Designing a minibinder against an archaeal tetraphosphatase

The target is bis(5'-nucleosyl)-tetraphosphatase [asymmetrical] from Candidatus Woesearchaeota archaeon.

Target sequence: MVKQVSSGAIIFNENNERKYLLLLKGKYFEFVKGYIEEGESEKETVKREVGEETGITEMEFVNGFREIYTFAYKWNGKLIFREVILYLIKTKIEQVNISYEHDSFKWLTYQEALNIISFKNMKEILTKANNYLDNSLNKYI

Starting binder sequence: DFTATEVVIAAFLALVASGEFKPGGEYTVTAIYDDGGERKRVTITITVFDYDDGLKYEIRYKVKNADDEQ

Modelled complex:
Amino acid sequence: MVKQVSSGAIIFNENNERKYLLLLKGKYFEFVKGYIEEGESEKETVKREVGEETGITEMEFVNGFREIYTFAYKWNGKLIFREVILYLIKTKIEQVNISYEHDSFKWLTYQEALNIISFKNMKEILTKANNYLDNSLNKYI
Amino acid sequence: DFTATEVVIAAFLALVASGEFKPGGEYTVTAIYDDGGERKRVTITITVFDYDDGLKYEIRYKVKNADDEQ
Repeated sequence: MVKQVSSGAIIFNENNERKYLLLLKGKYFEFVKGYIEEGESEKETVKREVGEETGITEMEFVNGFREIYTFAYKWNGKLIFREVILYLIKTKIEQVNISYEHDSFKWLTYQEALNIISFKNMKEILTKANNYLDNSLNKYI
Repeated sequence: DFTATEVVIAAFLALVASGEFKPGGEYTVTAIYDDGGERKRVTITITVFDYDDGLKYEIRYKVKNADDEQ
């Protein structure tokens, strides 16, 4: 059994109504994420992976949001236990240049994103992010 | 003493070893453990997905003080 730690981000814009970026990989939509490389911090990983997977280089981390979700799968006869540390980032950039790792992307409202996400833990973290952004206290930090 | 992650991994390994899960199934396990001198309760929910390239396991857990149950 192998433990692996990744970092990634829920990416949103508020250029009009709030929309979240989801990337299609196979039949499933997911957030941007990748393995933390040796010597990288969690946020350094986020900046690198967001740039690599979306072409977005201008981003602002939302202070105080850090969530973790967990999944597992088999690879080459071994169980992979993976933790993903998610940050919440704001961008004004809507143009997305997907990498070879993904088939397409969508900018979706909260409800649309909830409907398209398959994993319950991803839905739960998206809900936490949306509620966090709606909290009026965040306007004064 | 244990961390929540260690308990979660043990519960996941036990489920996989049991062989009694079904793809599409959801399984809940509750365990009590000691963490830093406090008794904790973790409720672990594992959902089994049948992806095109194999099974994936969504793992969700919540930790509470053991004294909060009824």

Every structure here is modelled, and every effect on binding is predicted from those structures rather than measured.

Binder residue I9, in the helix, rests against the target's M1 and F81. What does I9M do? It is predicted to strengthen binding greatly, and this variant becomes the incumbent, the design on which further mutations are made. Methionine keeps those partners and also reaches target K3. Nearby, binder T5 gains contact with target F81 and a hydrogen bond to E83, while binder F12 meets target M1. A flexible, unbranched side chain probably lets the helix settle more snugly.

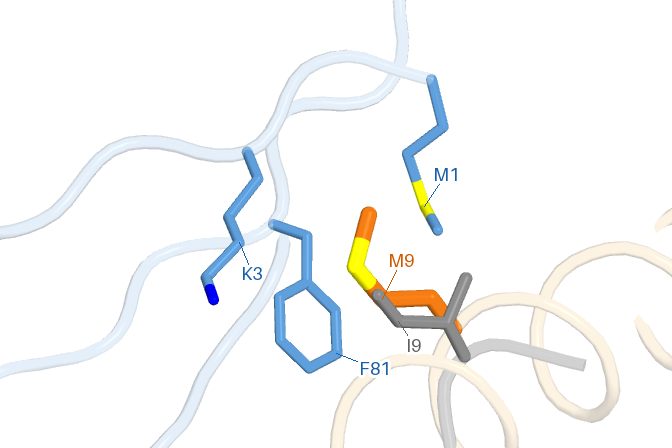
I9M beside target M1, K3 and F81, with the old side chain gray, the new one orange and target residues blue. In every panel, a dashed line is a polar contact in that particular model; the text follows the consensus of the predictions, so the two can differ.

On the binder's second strand, Y51 lies against target Y28. How does Y51K fare? Predicted affinity is lower, so the incumbent stays. Lysine still touches Y28, but binder T5 loses contact with target F81, and binder F49 with target S118. A thin, charged chain may be a poorer partner for Y28 than another ring.

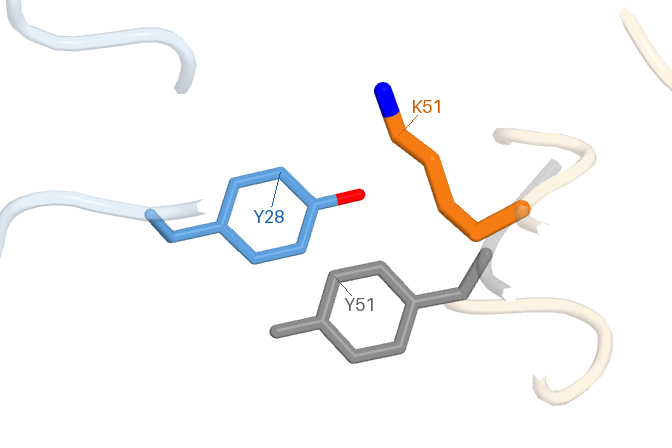
Y51K beside target Y28, with the old binder laid onto the new pose.

What if Y51E is combined with L55I and E58M in the binder's third strand? Y51 touches target Y28, and L55 only grazes target A72, Y73 and K74. E58 fits against target F119, K120 and N121, hydrogen bonding to the backbone of K120 and N121. This variant is far less likely to bind, by the model, and is dropped. It has no reliable placement on the target. Methionine cannot reproduce a carboxylate's hydrogen bonds, a plausible cause, though the three mutations cannot be separated.

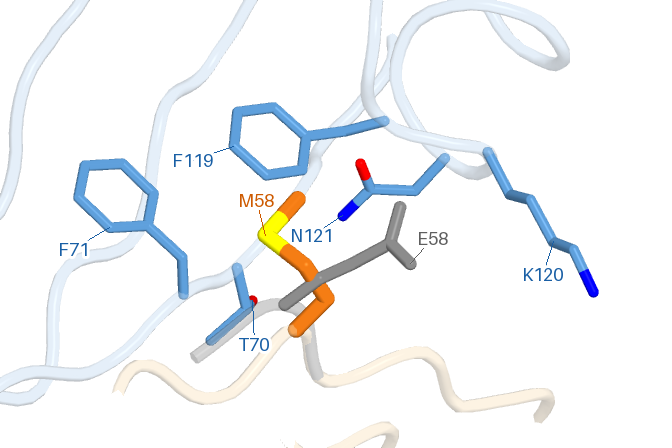
E58M with target T70, F71, F119, K120 and N121.

In the binder's helix, T5 touches target K3 and F81 and hydrogen bonds to E83. What follows from T5A? Predicted binding is much weaker, and threonine stays. Alanine only brushes those residues. Elsewhere, binder F49 and D52 lose their packing against target S118 and K27 respectively, although binder Y51 gains target F119. The likely cost is the missing hydroxyl, which helped tie the helix to E83.

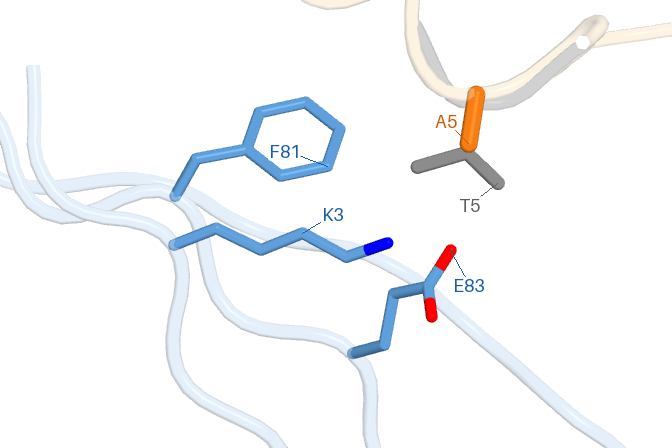
T5A with target K3, F81 and E83.

How does T5H do in that same spot, among target K3, F81 and E83? It is expected to hurt badly and is not kept. The model cannot settle on a bound arrangement. Histidine can form hydrogen bonds, but its ring may be too bulky here. Together with the alanine result, this suggests a site suited to something both small and polar.

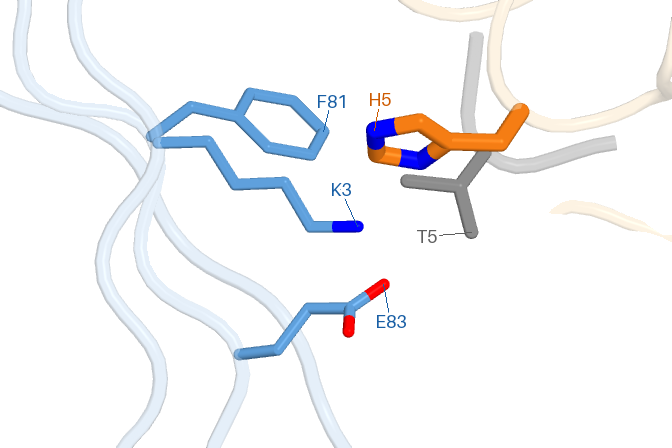
T5H with target K3, F81 and E83.

What happens with E58R alone, replacing the binder glutamate that lies against target F119 and bonds to the backbone of K120 and N121? Predicted affinity is far lower, and the incumbent stands. No trustworthy complex emerges. K120 and N121 begin a target helix, where exposed backbone NH groups typically welcome a negative hydrogen bond acceptor. Arginine is a positive donor, so it probably cannot fill that role.

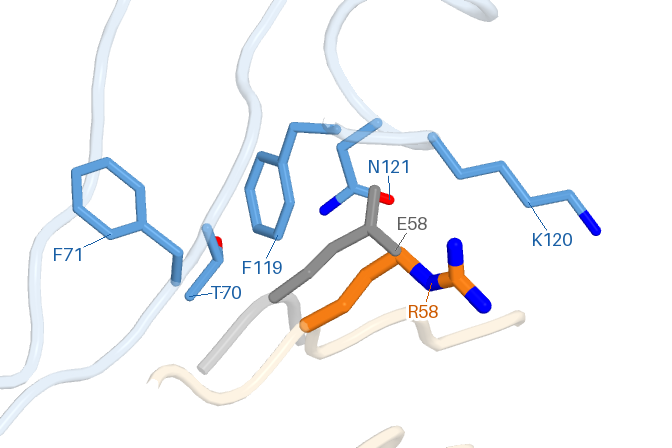
E58R with target T70, F71, F119, K120 and N121.

In the binder's helix, F12 touches target M1, A72 and L79, and V16 touches L79. In its third strand, I59 contacts target T70 and F81 and shares a backbone hydrogen bond with T70. What do F12V, V16M and I59F do together? They are predicted to weaken binding sharply and are discarded. The binder's position becomes uncertain. Shrinking one hydrophobic side chain while enlarging two others may spoil the fit, but no single mutation can be blamed.

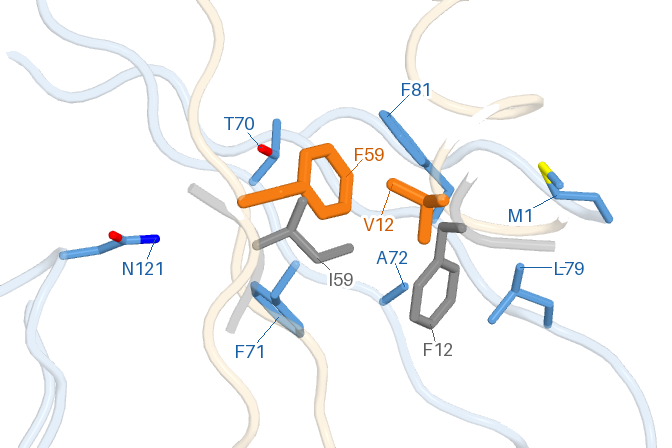
I59F and F12V with target M1, T70, F71, A72, L79, F81 and N121.

Binder Y57, in the third strand, rests on target A72 and pairs with it backbone to backbone. What is the effect of Y57R? The variant is much less likely to bind, by the model, so tyrosine remains. There is no dependable docked structure to inspect. Arginine could make the same backbone bond in principle, which suggests that the ring matters, perhaps by holding the strand in place.

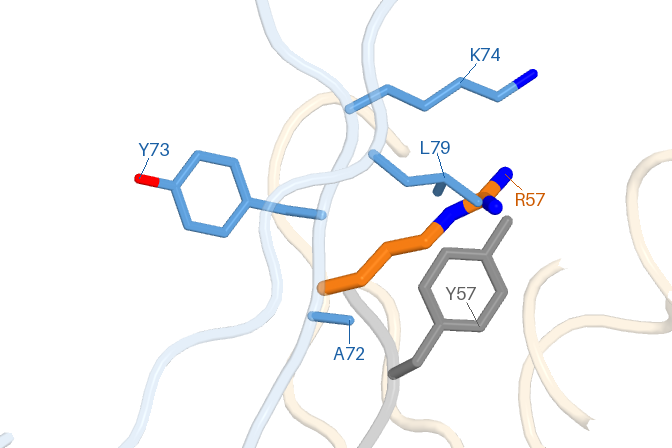
Y57R with target A72, Y73, K74 and L79, the variant laid onto the earlier design's pose.

Its neighbor in the binder, K56, lies across target F71 and F119. What does K56W bring? Predicted binding is about the same, and the incumbent is retained. Tryptophan keeps those contacts and adds target Y73. This aromatic patch seems to have room for a large ring, but touching more of it need not bring a gain.

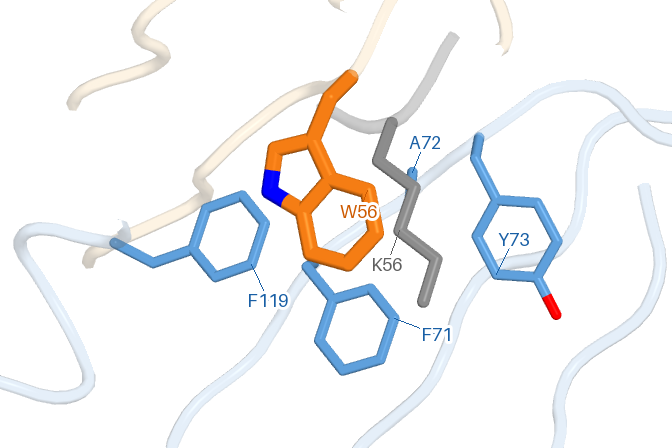
K56W with target F71, A72, Y73 and F119.

How do M9L, D52E and E58L fare as a set? Binder M9 touches target M1, K3 and F81, the binder loop residue D52 touches target K27, and binder E58 engages target F119, K120 and N121. The set is expected to hurt greatly, and none of it carries forward. The model finds no convincing way to seat the binder. Leucine cannot make the glutamate's hydrogen bonds, which fits the E58R result, though the other mutations may contribute.

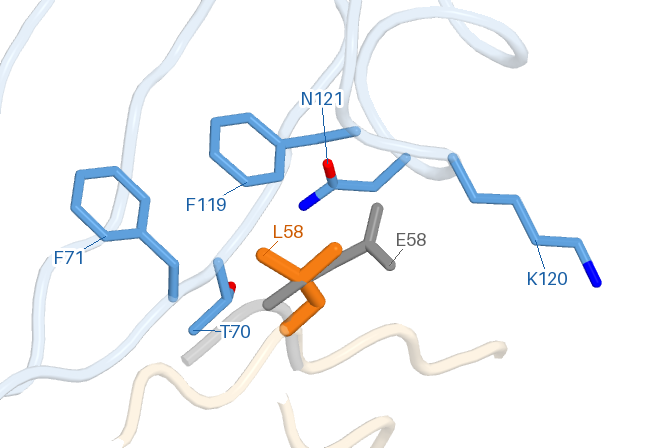
E58L with target T70, F71, F119, K120 and N121.

Binder I59 pairs with the backbone of target T70 and sits against T70 and F81. What comes of swapping it for its isomer, in I59L? Predicted affinity is much lower, so isoleucine stays. Yet leucine keeps the hydrogen bond and the packing, and even adds target F71 and A72. The contacts do not explain the loss. One possibility is that isoleucine, which branches next to the backbone, better supports the strand's extended shape.

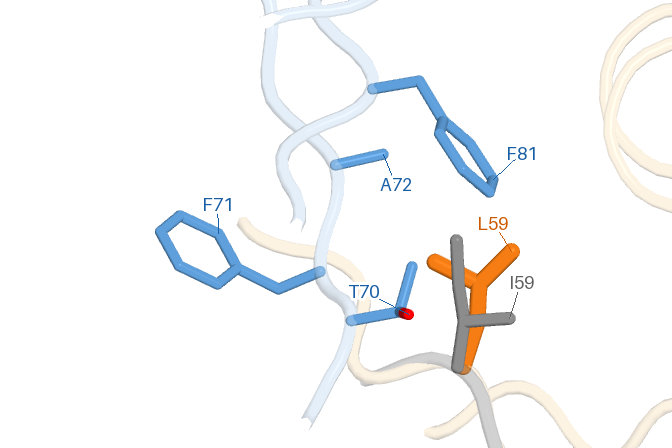
I59L with target T70, F71, A72 and F81.

F21 sits in a binder loop and has no consistent contact with the target. What does F21L do? It is predicted to strengthen binding, and the incumbent now carries I9M and F21L. Leucine makes no lasting contact either. Elsewhere, binder K56 gains packing and a hydrogen bond with target Y28, while binder T5 and L13 lose their packing against target F81 and M1 respectively. The benefit is presumably indirect, perhaps through the binder's own fold.

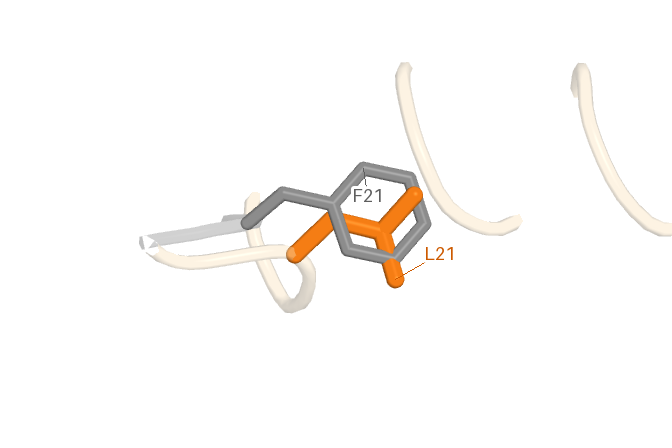
F21L, with no target residue close enough to be drawn.

Binder L55 only skims target A72, Y73 and K74. How does L55D compare with the incumbent? Predicted binding is weaker, and leucine is kept. Aspartate skims the same residues and forms no salt bridge with K74. With the contacts unchanged, the cause may be aspartate's low preference for strands.

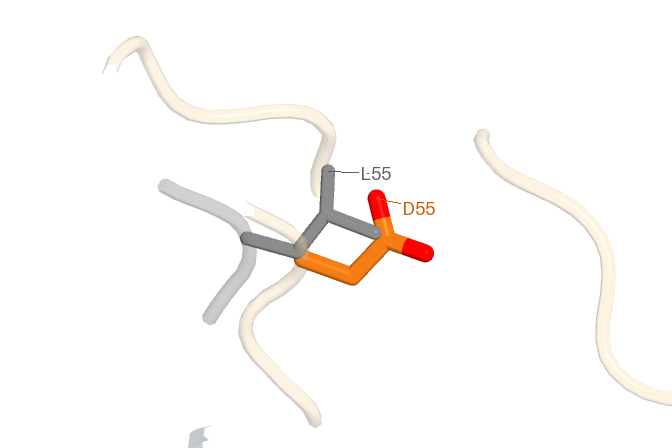
L55D, with no target residue near enough to appear.

What about F49D, L55D and K56Y together? Binder F49, in the second strand, rests on target S118 and F119, binder L55 grazes target A72 through K74, and binder K56 touches and hydrogen bonds to target Y28. Predicted affinity is far lower, and the incumbent holds. New polar contacts do appear: D49 forms a salt bridge with target K120, D55 pairs with the backbone of target K74, and binder T5 and E6 bond to target K3. Y56 lies on target F71 and F119. However, binder E26 loses its salt bridge to K120, and binder Y51 and D52 no longer pack against target Y28 and K27. The new bonds apparently cannot repay what is lost.

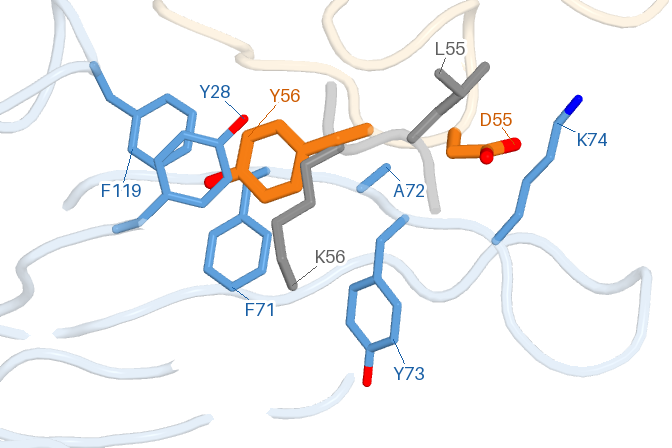
K56Y and L55D with target Y28, F71, A72, Y73, K74 and F119.

What does K56Y do by itself, replacing the binder lysine that bonds to target Y28? Predicted binding is essentially unchanged, so the mutation is not adopted. Tyrosine trades Y28 for target F71 and F119 and a hydrogen bond to N121. Binder Y51 gains contact with F119 while binder F49 and E58 lose it, so gains and losses may cancel. The previous variant's large drop therefore probably involves F49D or the combination, beyond the cost of L55D.

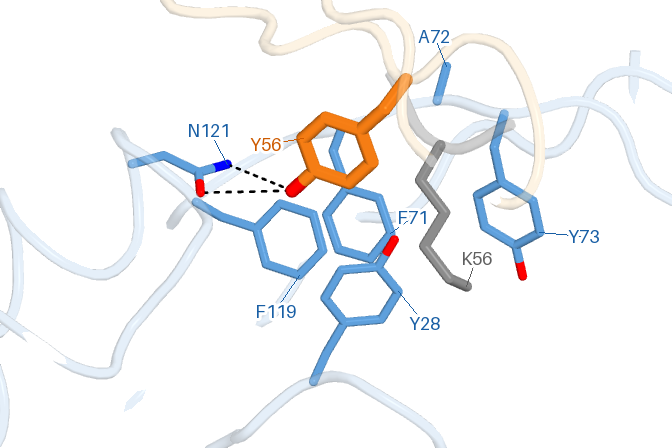
K56Y with target Y28, F71, A72, Y73, F119 and N121.

How does K56Y fare alongside Y51F and Y61F? Binder Y51 and K56 both contact target Y28, while Y61, in the binder's third strand, lightly brushes target T70 and E83. The trio is expected to help, and this variant becomes the incumbent. F51 spans target Y28 and F119, Y56 covers target F71 and F119, and F61 just grazes T70. A better knit aromatic cluster is a reasonable explanation. Since K56Y alone is neutral, removing one or both hydroxyls at 51 and 61 probably matters, but neither change is tested separately.

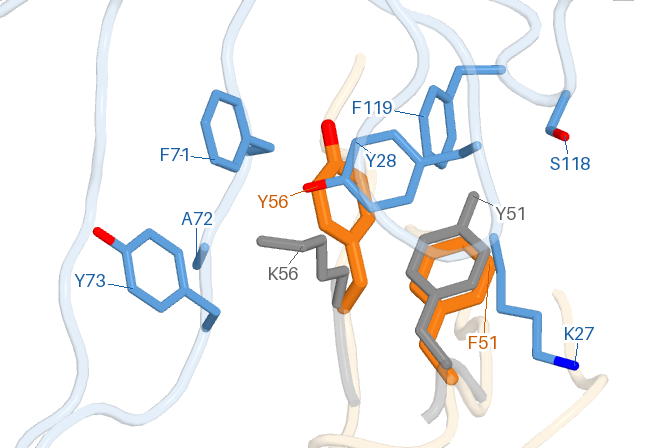
K56Y and Y51F with target K27, Y28, F71, A72, Y73, S118 and F119.

In the binder's helix, L13 touches target M1. What results from L13F? Predicted affinity is about level, and leucine stays. Phenylalanine keeps M1 and also reaches target L79, so the site seems to tolerate extra bulk without rewarding it.

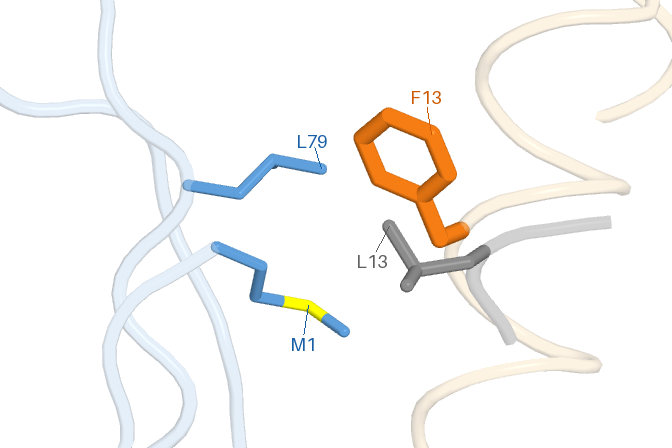
L13F with target M1 and L79.

The best design overall carries I9M, F21L, Y51F, K56Y and Y61F. Its predicted binding is far stronger than that of the starting design, and its interface is modelled with confidence.

Final binder sequence: DFTATEVVMAAFLALVASGELKPGGEYTVTAIYDDGGERKRVTITITVFDFDDGLYYEIRFKVKNADDEQ

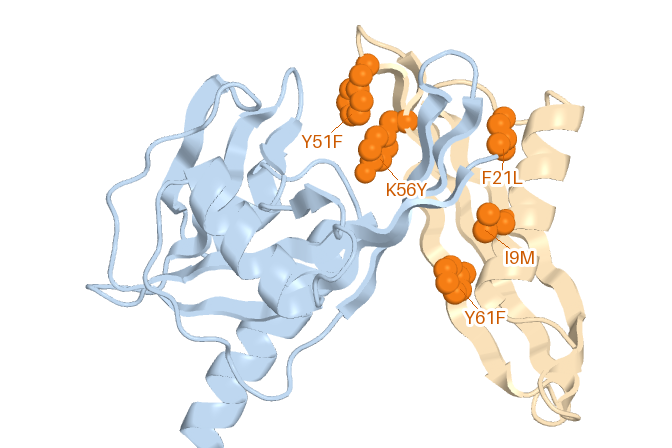
The whole final complex, with the target pale blue, the binder pale orange and side chains that differ from the start as orange spheres.

The predictions favor a binder whose third strand pairs with target T70 and A72, using isoleucine at 59 and tyrosine at 57. Between them they favor glutamate at 58, bonded to the backbone of target K120 and N121. The binder's helix covers target M1, K3, L79 and F81 with V8, a flexible M9, F12, L13 and V16, while its small, polar T5 bonds to target E83. Rings at binder positions 49, 51 and 56 suit the target's aromatic patch of Y28, F71 and F119, although 56 also accepts lysine. Binder E26, D52 and R60 add salt bridges to target K120, K27 and E124 respectively.

The predictions argue against replacing binder E58, shrinking or enlarging T5, putting leucine at 59, or introducing charge at 51, 55, 57 and probably 49. They favor leucine over phenylalanine at 21 despite its lack of steady target contact, and they give no reward for simply adding bulk at 13 or 56.